The binder covers a surface on the Nudix hydrolase domain of NudC, the NAD-capped RNA hydrolase of Escherichia coli. This surface is formed by several strands, the loops around them and the start of a helix, and it mixes aromatic rings and prolines with polar and basic side chains.

Target sequence: PQIAPCIIVAIRRDDSILLAQHTRHRNGVHTVLAGFVEVGETLEQAVAREVMEESGIKVKNLRYVTSQPWPFPQSLMTAFMAEYDSGDIVIDPKELLEANWYRYDDLPLLPPPGTVARRLIEDT

The starting design, a 63-residue minibinder: DDEFYESMTPEQLAEFERIYDESYRALYNGPVDEAWRAMIAAARDFAERNPNVDARDIPFFFA

Modelled complex:
């Protein structure tokens, strides 16, 4: 069977985390950034590329957290925590409706429990 | 221009989206372990019934 590698990354800045509403989440769920690893990339390179493409942000101090299989499609999500380095948020409107820094004491609607996205958000 | 839509018929896409939405909702309602197993089983069943769908063309949905 073929398994598509992908990255999922939470980006911290001070007391806040970067969360985004993806175009397909009509119910207002906000989550972390993710995307497929492309040919020729390491996982860390894919993190940097996806974060820049979707949000305009540069990150530093990537830390691997865990992995989770995700069945839609058959993929292996590799989860990272990263720190904000530089840049202002400029979203890719094909991918995101909105992205912003959210304080940990005032978070929007989060992904369901048991998902790696929820773990990344809570593992601060 | 989306490869995702080229890999699925409208009927396949509608079924995929229904399975995804039901699975995502089940994760919120718990129990999480049961919802997770059901989601994996539904995804495997969908893939087996639709061998023409390239997994790389399916939109990446985060949980």
């Amino acid at each position: 069977p073929q398994i598509a590698p992908c990255i999922i990354v939470a980006i911290r800045r001070d007391d806040s985390i970067l969360l985004a509403q993806h175009t397909r989440h009509r119910n207002g769920v906000h989550t972390v950034l993710a995307g497929f690893v492309e040919v020729g990339e390491t996982l860390e390179q894919a993190v940097a590329r996806e974060v820049m493409e979707e949000s305009g942000i540069k990150v530093k101090n990537l830390r691997y957290v865990t992995s989770q299989p995700w069945p839609f499609p058959q993929s292996l999500m590799t989860a990272f925590m990263a720190e904000y380095d530089s840049g202002d948020i400029v979203i890719d409107p094909k991918e995101l409706l909105e992205a912003n820094w959210y304080r940990y004491d005032d978070l929007p609607l989060l992904p369901p429990p048991g998902t790696v996205a929820r773990r990344l958000i809570e593992d601060t | 221009d989306d490869e995702f839509y080229e890999s699925m018929t409208p009927e396949q896409l509608a079924e995929f989206e229904r399975i995804y939405d039901e699975s995502y909702r089940a994760l919120y309602n718990g129990p999480v372990d049961e919802a997770w197993r059901a989601m994996i089983a539904a995804a495997r069943d969908f893939a087996e019934r639709n061998p023409n769908v390239d997994a790389r063309d399916i939109p990446f949905f985060f949980a």

All structures and binding effects here are computed, and it would take experiments to confirm them.

## Variant 1: position 63

With phenylalanine in place of Ala63, the binder's last residue, predicted affinity is about the same. The edit adds a large aromatic ring, but neither this variant nor the starting design can be placed reliably on the target, so no contacts can be assigned. The starting design remains the working design.

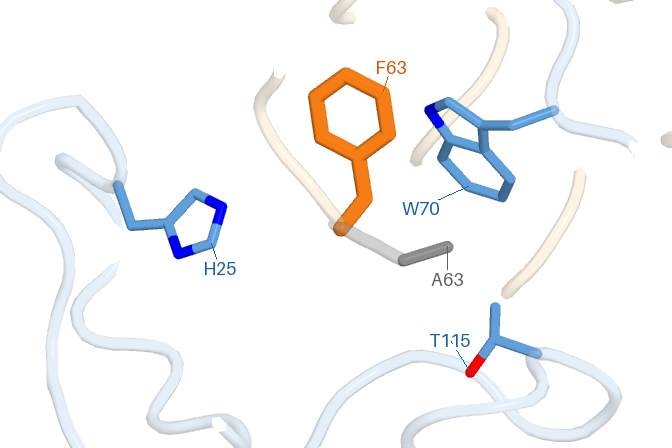
Phenylalanine (orange) in place of Ala63 (gray), with the target's His25, Trp70 and Thr115 in blue. Throughout, dashed lines are the polar contacts of just the one model drawn; the text goes by what most predictions agree on, which may be fewer bonds.

## Variant 2: position 62

Leucine in place of Phe62 leaves predicted affinity essentially unchanged. This position in the binder's fourth helix stays hydrophobic while losing its ring. The binding mode is still uncertain, and the edit is not kept.

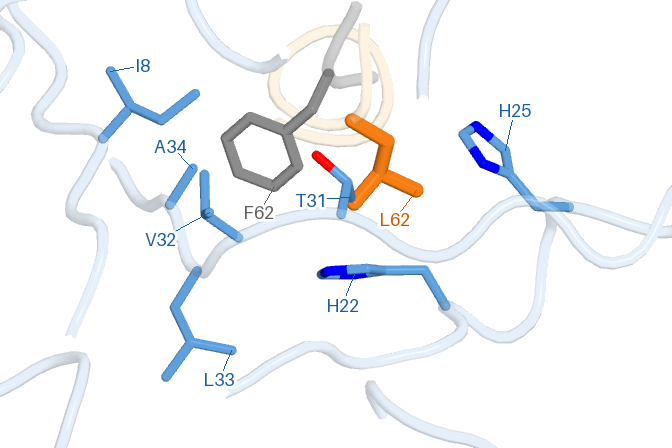
Leucine in place of Phe62, with target residues including Ile8, His22 and Thr31.

## Variant 3: positions 28 and 62

Methionine in place of Tyr28 and arginine in place of Phe62 lower predicted affinity. The second and fourth helices each lose an aromatic ring, and the fourth gains a charge. Lost nonpolar surface may be the cost, but there are no trustworthy contacts to check this against.

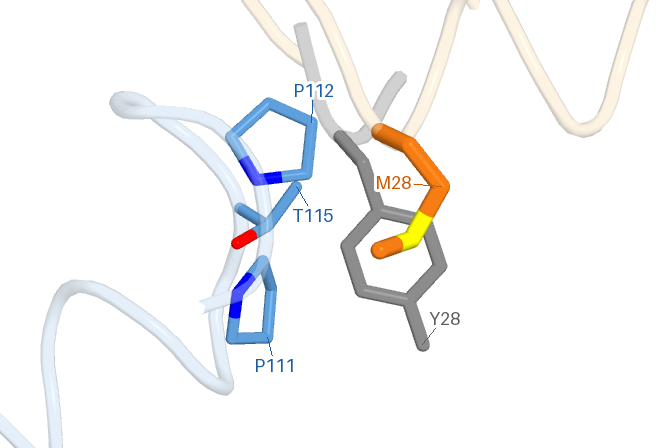
Methionine in place of Tyr28, with the old binder overlaid on the new pose near the target's Pro111, Pro112 and Thr115.

## Variant 4: positions 36 and 61

With leucine in place of Trp36 and alanine in place of Phe61, predicted affinity holds about level. Both edits shrink aromatic side chains, in the third and fourth helices. Since the binder has no settled position, this tolerance says little about their value in a formed interface.

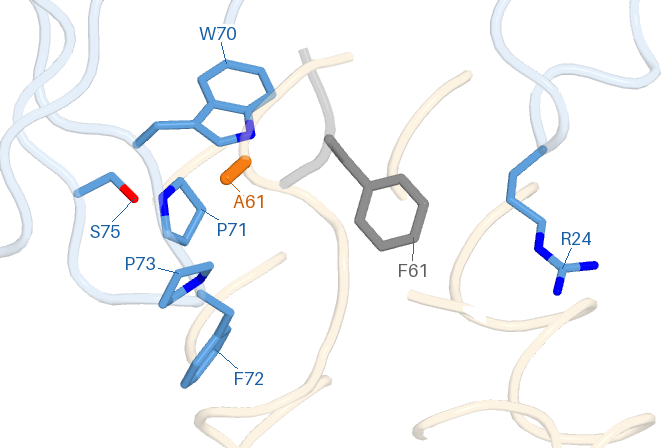
Alanine in place of Phe61, with target residues including Arg24, Trp70 and Phe72.

## Variant 5: positions 36 and 62

Leucine in place of Trp36, now paired with isoleucine in place of Phe62, makes no appreciable difference to predicted affinity. Branched aliphatic groups replace both aromatic ones, the placement stays unresolved, and neither edit is retained.

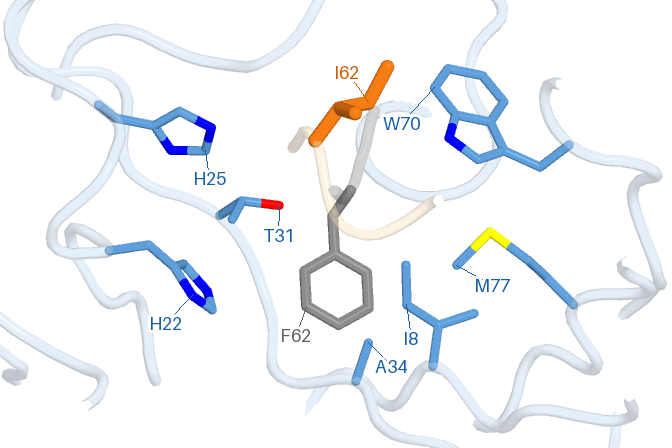
Isoleucine in place of Phe62, with target residues including Ile8, Trp70 and Met77.

## Variant 6: positions 16 and 43

Glutamate in place of Phe16 and aspartate in place of Ala43 give lower predicted affinity. Both put negative charge at nonpolar positions, in the second and third helices. Carboxylates are costly to bury, so either the fold or the interface might suffer, though no dependable contacts show which.

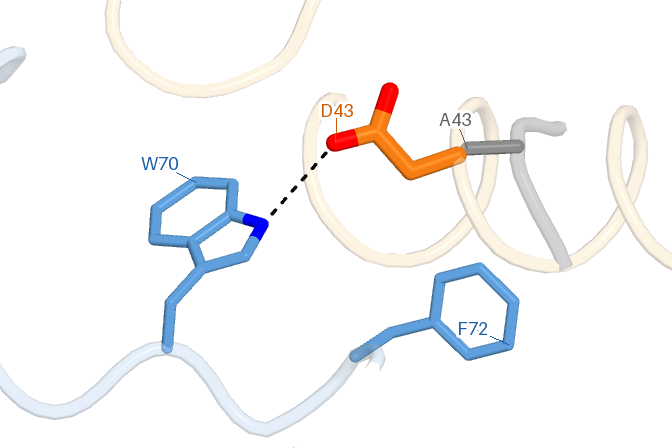
Aspartate in place of Ala43, with the old binder superimposed on the new pose beside the target's Trp70 and Phe72.

## Variant 7: positions 28 and 60

With phenylalanine in place of Tyr28 and alanine in place of Phe60, predicted affinity is lower. The first edit removes only a hydroxyl, while the second takes a whole ring from the fourth helix. The ring is the larger chemical loss, but the two effects cannot be separated, and the binding geometry remains unclear.

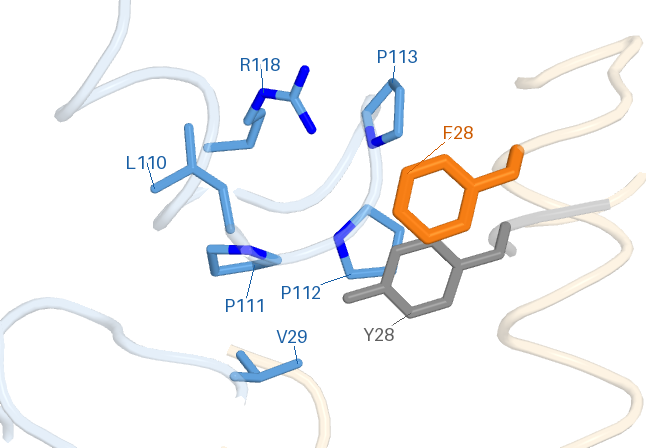
Phenylalanine in place of Tyr28, with the target's Val29, Leu110 to Pro113 and Arg118.

## Variant 8: positions 40 and 63

Tyrosine in place of Ile40 and serine in place of Ala63 leave predicted affinity much as it was. A polar aromatic group in the third helix and a hydroxyl at the chain's end do not settle the binder on the target, and both are dropped.

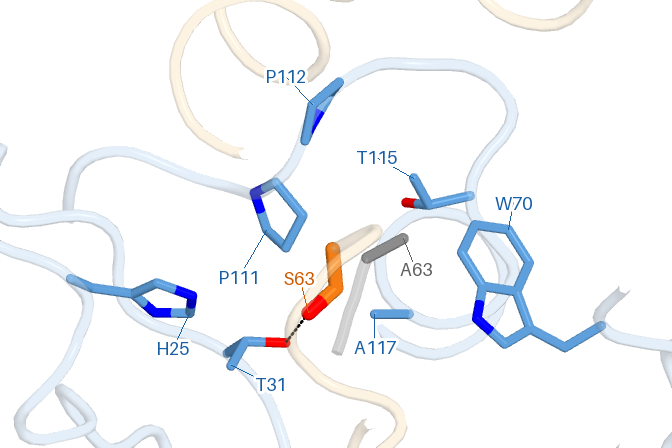
Serine in place of Ala63, with target residues including His25, Thr31 and Trp70.

## Variant 9: position 27

Asparagine in place of Leu27 lowers predicted affinity. Asparagine is more polar than leucine and less suited to a helix, so it may weaken the second helix or its packing. No reliable contacts support either reading. The working design is still the starting sequence.

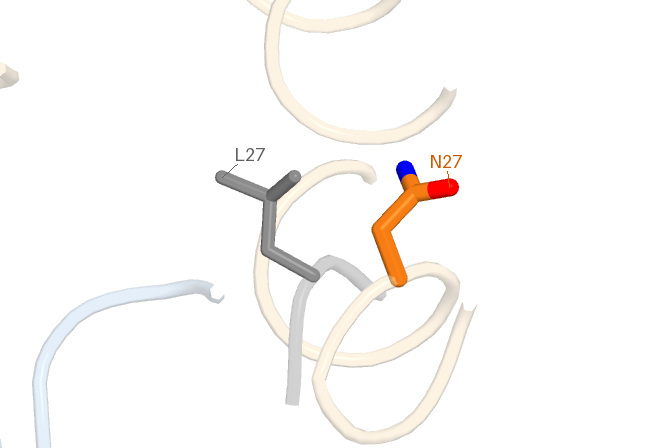
Asparagine in place of Leu27, with the old binder overlaid on the new pose and no target residue near enough to draw.

## Variant 10: position 59

With alanine in place of Pro59, predicted affinity is higher. The binder now takes a defined position, in which Ala59 in its fourth helix rests against the target's Trp70. Proline lacks the backbone amide hydrogen used in helical hydrogen bonds, so alanine plausibly lets this helix adopt a better shape while offering a small nonpolar group to the indole. The edit enters the working design.

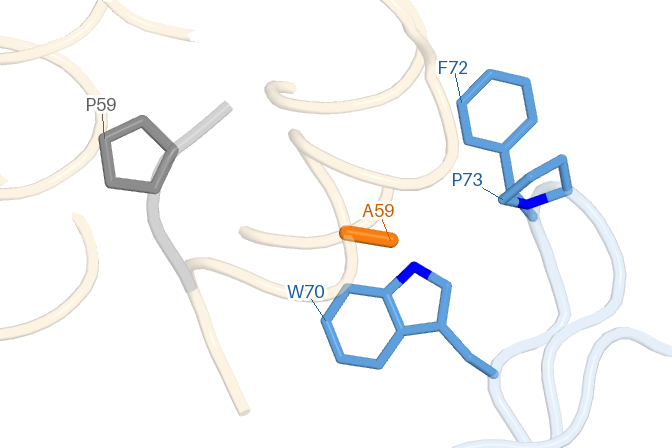
Alanine in place of Pro59, with the old binder superimposed on the new pose by the target's Trp70, Phe72 and Pro73.

## Variant 11: positions 1 and 61

Threonine in place of Asp1 and asparagine in place of Phe61 yield about the same predicted affinity. Asp1 touches and hydrogen-bonds to the target's His22, but lies near the like-charged Glu95. Threonine gives up both the His22 contact and the repulsion, and only grazes Glu95.

Phe61 lies against the target's Arg24, and asparagine keeps that contact while adding backbone and side-chain hydrogen bonds. The binder's Asp2 also gains a salt bridge to the target's Lys94. Gains and losses may cancel, or these polar bonds may offer little over bonds to water. Neither edit is kept.

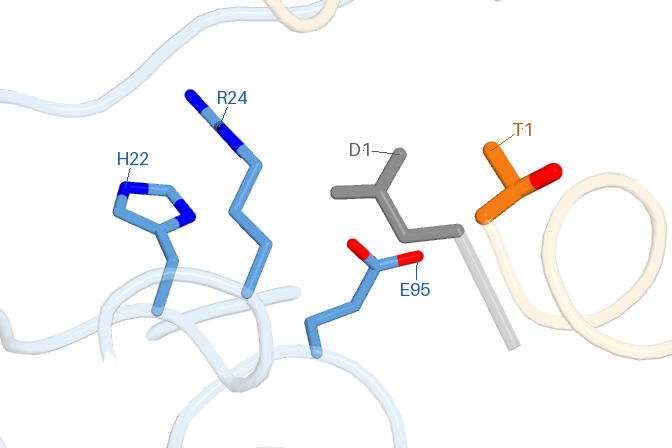
Threonine in place of Asp1, with the target's His22, Arg24 and Glu95.

## Variant 12: positions 5 and 24

With aspartate in place of Tyr5 and leucine in place of Tyr24, predicted affinity is far lower. In the working design, Tyr5 in the first helix leans on the target's Arg24, and Tyr24 in the second covers the target's Val29 and Pro112. Without these rings the binder no longer has a dependable placement, suggesting that at least one helps to hold it there.

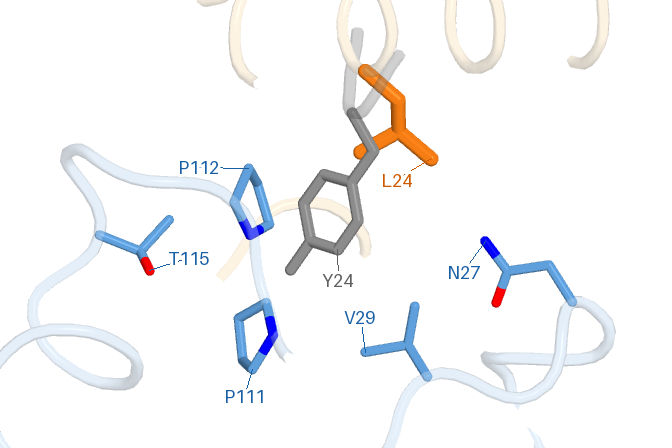
Leucine in place of Tyr24, with target residues including Val29, Pro111 and Pro112.

## Variant 13: positions 24 and 43

Tryptophan in place of Tyr24 and phenylalanine in place of Ala43 bring higher predicted affinity. The indole keeps tyrosine's contacts with the target's Val29 and Pro112 and extends to Pro111. In the third helix, Ala43 scarcely reaches the target's Phe72, whereas phenylalanine packs against it.

Elsewhere, the binder's Tyr28 and Phe62 gain contacts with the target's Pro113 and Thr115, respectively, and its Phe60 gains a backbone hydrogen bond to the target's Arg24. The binder's Tyr5 and Ala55 lose their packing against the target's Arg24 and Pro73. Larger rings probably cover the nonpolar patches more fully, although neither edit can be credited alone. Both are carried forward.

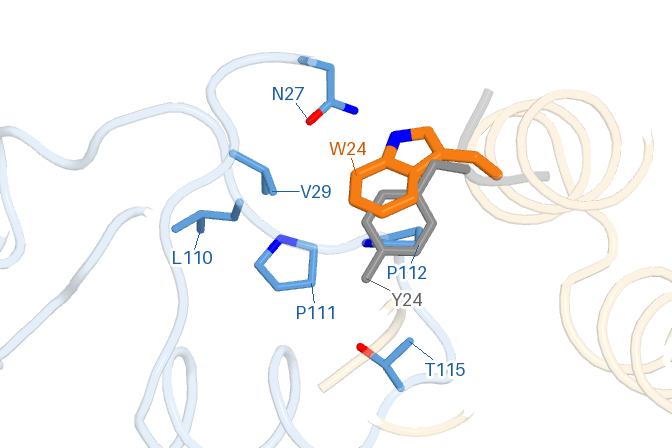
Tryptophan in place of Tyr24, with target residues including Val29, Pro111 and Pro112.

## Variant 14: position 63

Tyrosine in place of Ala63 makes predicted affinity much lower. Alanine sits against the target's Met77 and forms a backbone hydrogen bond to Thr31. Tyrosine keeps both, presses against the target's Ile8, His22, Thr31 and Ala34, and hydrogen-bonds to His22 and Arg24. The binder's amino-terminal end gains contacts too.

Across the interface, however, the binder's Tyr28 loses its hydrogen bond to the backbone of the target's Leu110 and its packing against Pro111 and Pro112. Fitting the ring may shift the binder away from that loop. Phenylalanine here is neutral in variant 1, perhaps because there is no settled interface to disturb.

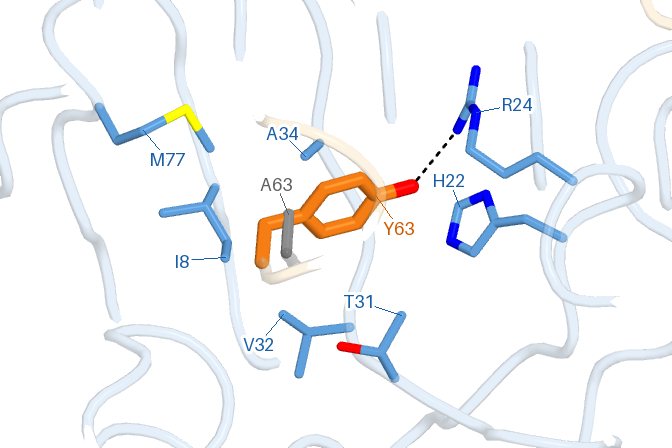
Tyrosine in place of Ala63, with target residues including Ile8, His22, Arg24, Thr31 and Met77.

## Variant 15: positions 50 and 57

With serine in place of Asn50 and lysine in place of Asp57, predicted affinity is higher. Position 50 lies in a binder loop and makes no lasting target contact with either residue. In the fourth helix, Asp57 only brushes the target's Phe36, while lysine lies against it. Lysine's long hydrocarbon stem probably suits the ring better than a short carboxylate, though an indirect contribution from serine is possible. Both edits join the working design.

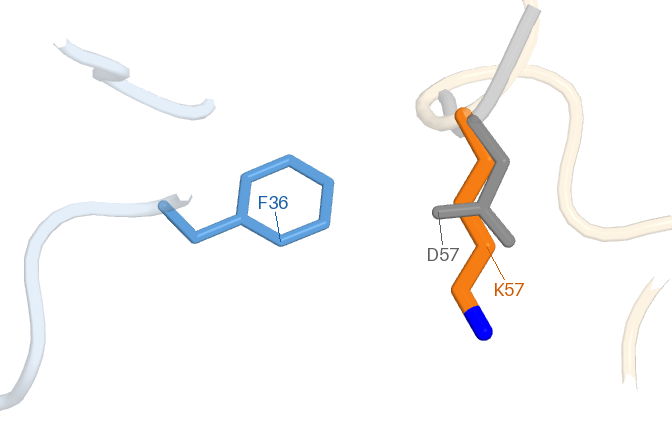
Lysine in place of Asp57, with the target's Phe36.

## Variant 16: positions 27 and 36

Serine in place of both Leu27 and Trp36 sends predicted affinity far lower. Ser27 still touches the target's Pro112, as leucine does. Trp36 spans the target's Gln68, Trp70, Gly114 and Thr115, and Ser36 holds none of them. Among other shifts, the binder's Ala55 leaves the target's Phe72, and its Phe62 leaves Thr115. Losing the indole is the likelier cause, but the edit at 27 may add to it.

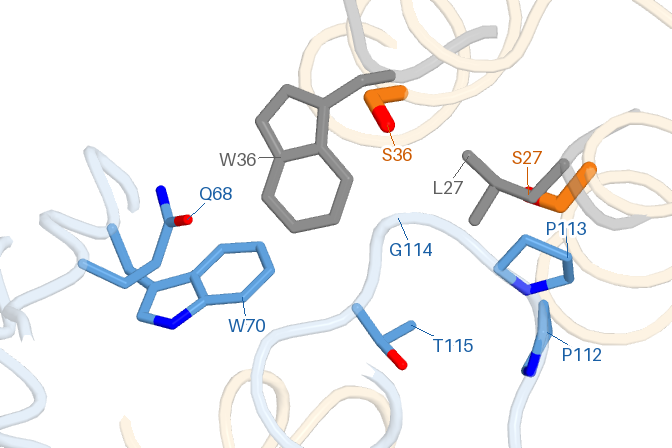
Serine in place of Trp36 and Leu27, with the target's Gln68, Trp70 and Pro112 to Thr115.

## Variant 17: positions 36 and 56

With threonine in place of Trp36 and isoleucine in place of Arg56, predicted affinity is much lower. Threonine keeps none of the indole's contacts. Isoleucine retains arginine's packing against the target's Ala4, Phe36 and Pro73 and adds Gln74 and Ser75, but the backbone hydrogen bond to Ser75 is gone.

The binder's Tyr28 and Val32 also leave the target's Pro113, and its Met39 leaves Trp70. New contacts near the binder's amino terminus apparently do not make up for these losses, to which either edit could contribute.

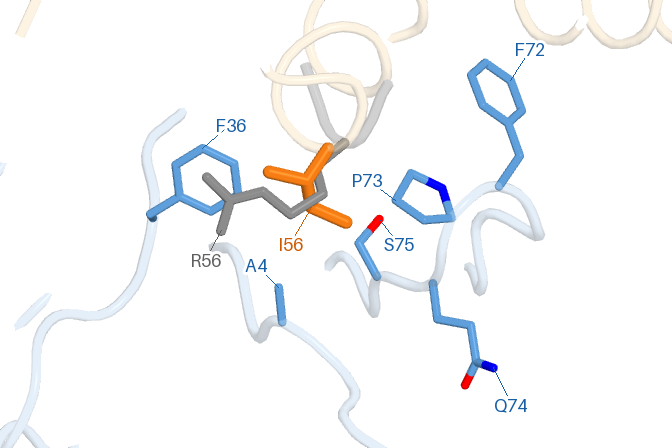
Isoleucine in place of Arg56, with the target's Ala4, Phe36 and Phe72 to Ser75.

## Variant 18: positions 1 and 43

Tryptophan in place of Asp1 and leucine in place of Phe43 lower predicted affinity sharply. In the working design Asp1 now only skims the target's Thr23 and Arg24, whereas tryptophan rests on Arg24 and hydrogen-bonds to Glu95. Leucine, like phenylalanine, contacts the target's Phe72.

These local contacts do not explain so large a drop. A wider shift may be involved: despite some new packing elsewhere, the binder's Tyr28, Ala55 and Phe62 lose the target's Pro113, Phe72 and Thr115, respectively.

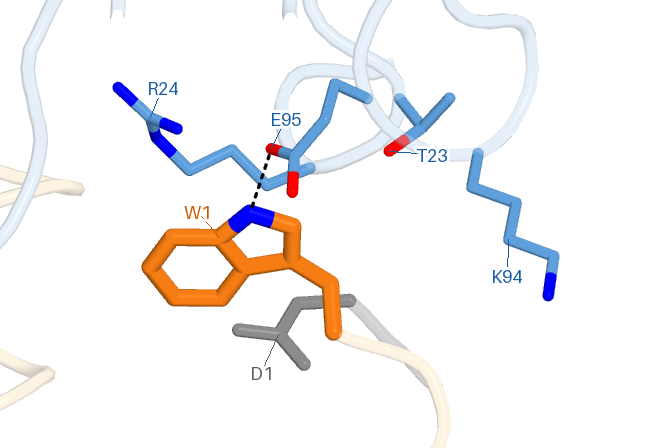
Tryptophan in place of Asp1, with the target's Thr23, Arg24, Lys94 and Glu95.

## Variant 19: positions 1 and 36

Phenylalanine in place of Asp1 and arginine in place of Trp36 result in lower predicted affinity. Phenylalanine settles against the target's Arg24, which aspartate hardly reaches. Arginine hydrogen-bonds to the backbone of the target's Gly114 but does not reproduce the indole's broad packing. The binder's Tyr20 gains hydrogen bonds to the target's His25 and Asn27, while the binder's Ala55, Phe61 and Phe62 each lose a contact. The new polar bonds seem an incomplete substitute for the lost packing, though the two edits are not tested apart.

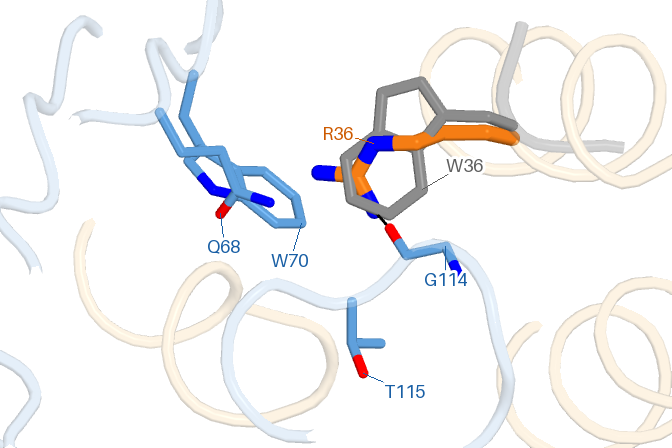
Arginine in place of Trp36, with the target's Gln68, Trp70, Gly114 and Thr115.

## The resulting design

The best design overall is variant 15: DDEFYESMTPEQLAEFERIYDESWRALYNGPVDEAWRAMIAAFRDFAERSPNVDARKIAFFFA

It differs from the start by Trp24, Phe43, Ser50, Lys57 and Ala59. Its predicted affinity is far higher than the starting design's, and its interface is modelled with moderate confidence.

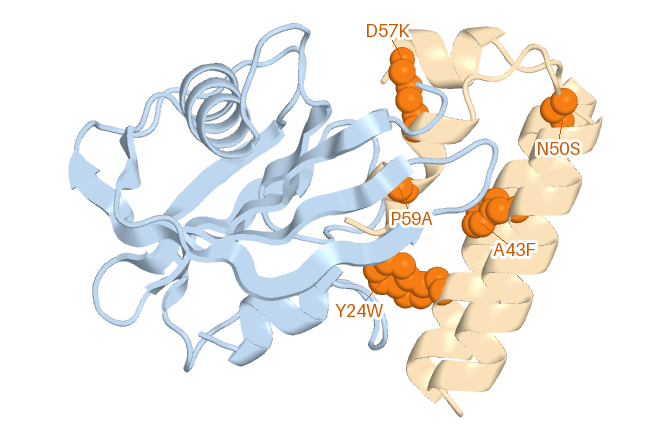
The whole final complex, with the target in pale blue, the binder in pale orange and side chains that differ from the start as orange spheres.

## What the target wants

The predictions favor large aromatic side chains over the target's nonpolar patches. The binder's Trp24 and Tyr28, supported by Leu27, cover the target's proline loop from Pro111 to Pro113. The binder's Trp36 bridges the target's Trp70 and Thr115, and its Phe43 meets the target's Phe72. Most of this evidence comes from paired edits, so individual contributions are inferred.

In the binder's fourth helix, the predictions favor alanine over proline at 59, facing the target's Trp70, and this is the only gain traced to a single edit. They also favor long side chains at 56 and 57 against the target's Phe36. The binder's Phe60 lies across the target's strands, and a small residue at 63 fits beside the target's Met77.

The same predictions argue against small or charged replacements for Trp36, polar residues at 27, tyrosine at 63, and removing the rings at 5 and 24 together. Leucine at 36 is neutral only in variants without a settled placement, and is untested in the formed interface. Extra contacts from the binder's first two residues never accompany higher predicted affinity, so they appear a poor trade for packing against the target's proline loop, Trp70 and Phe72.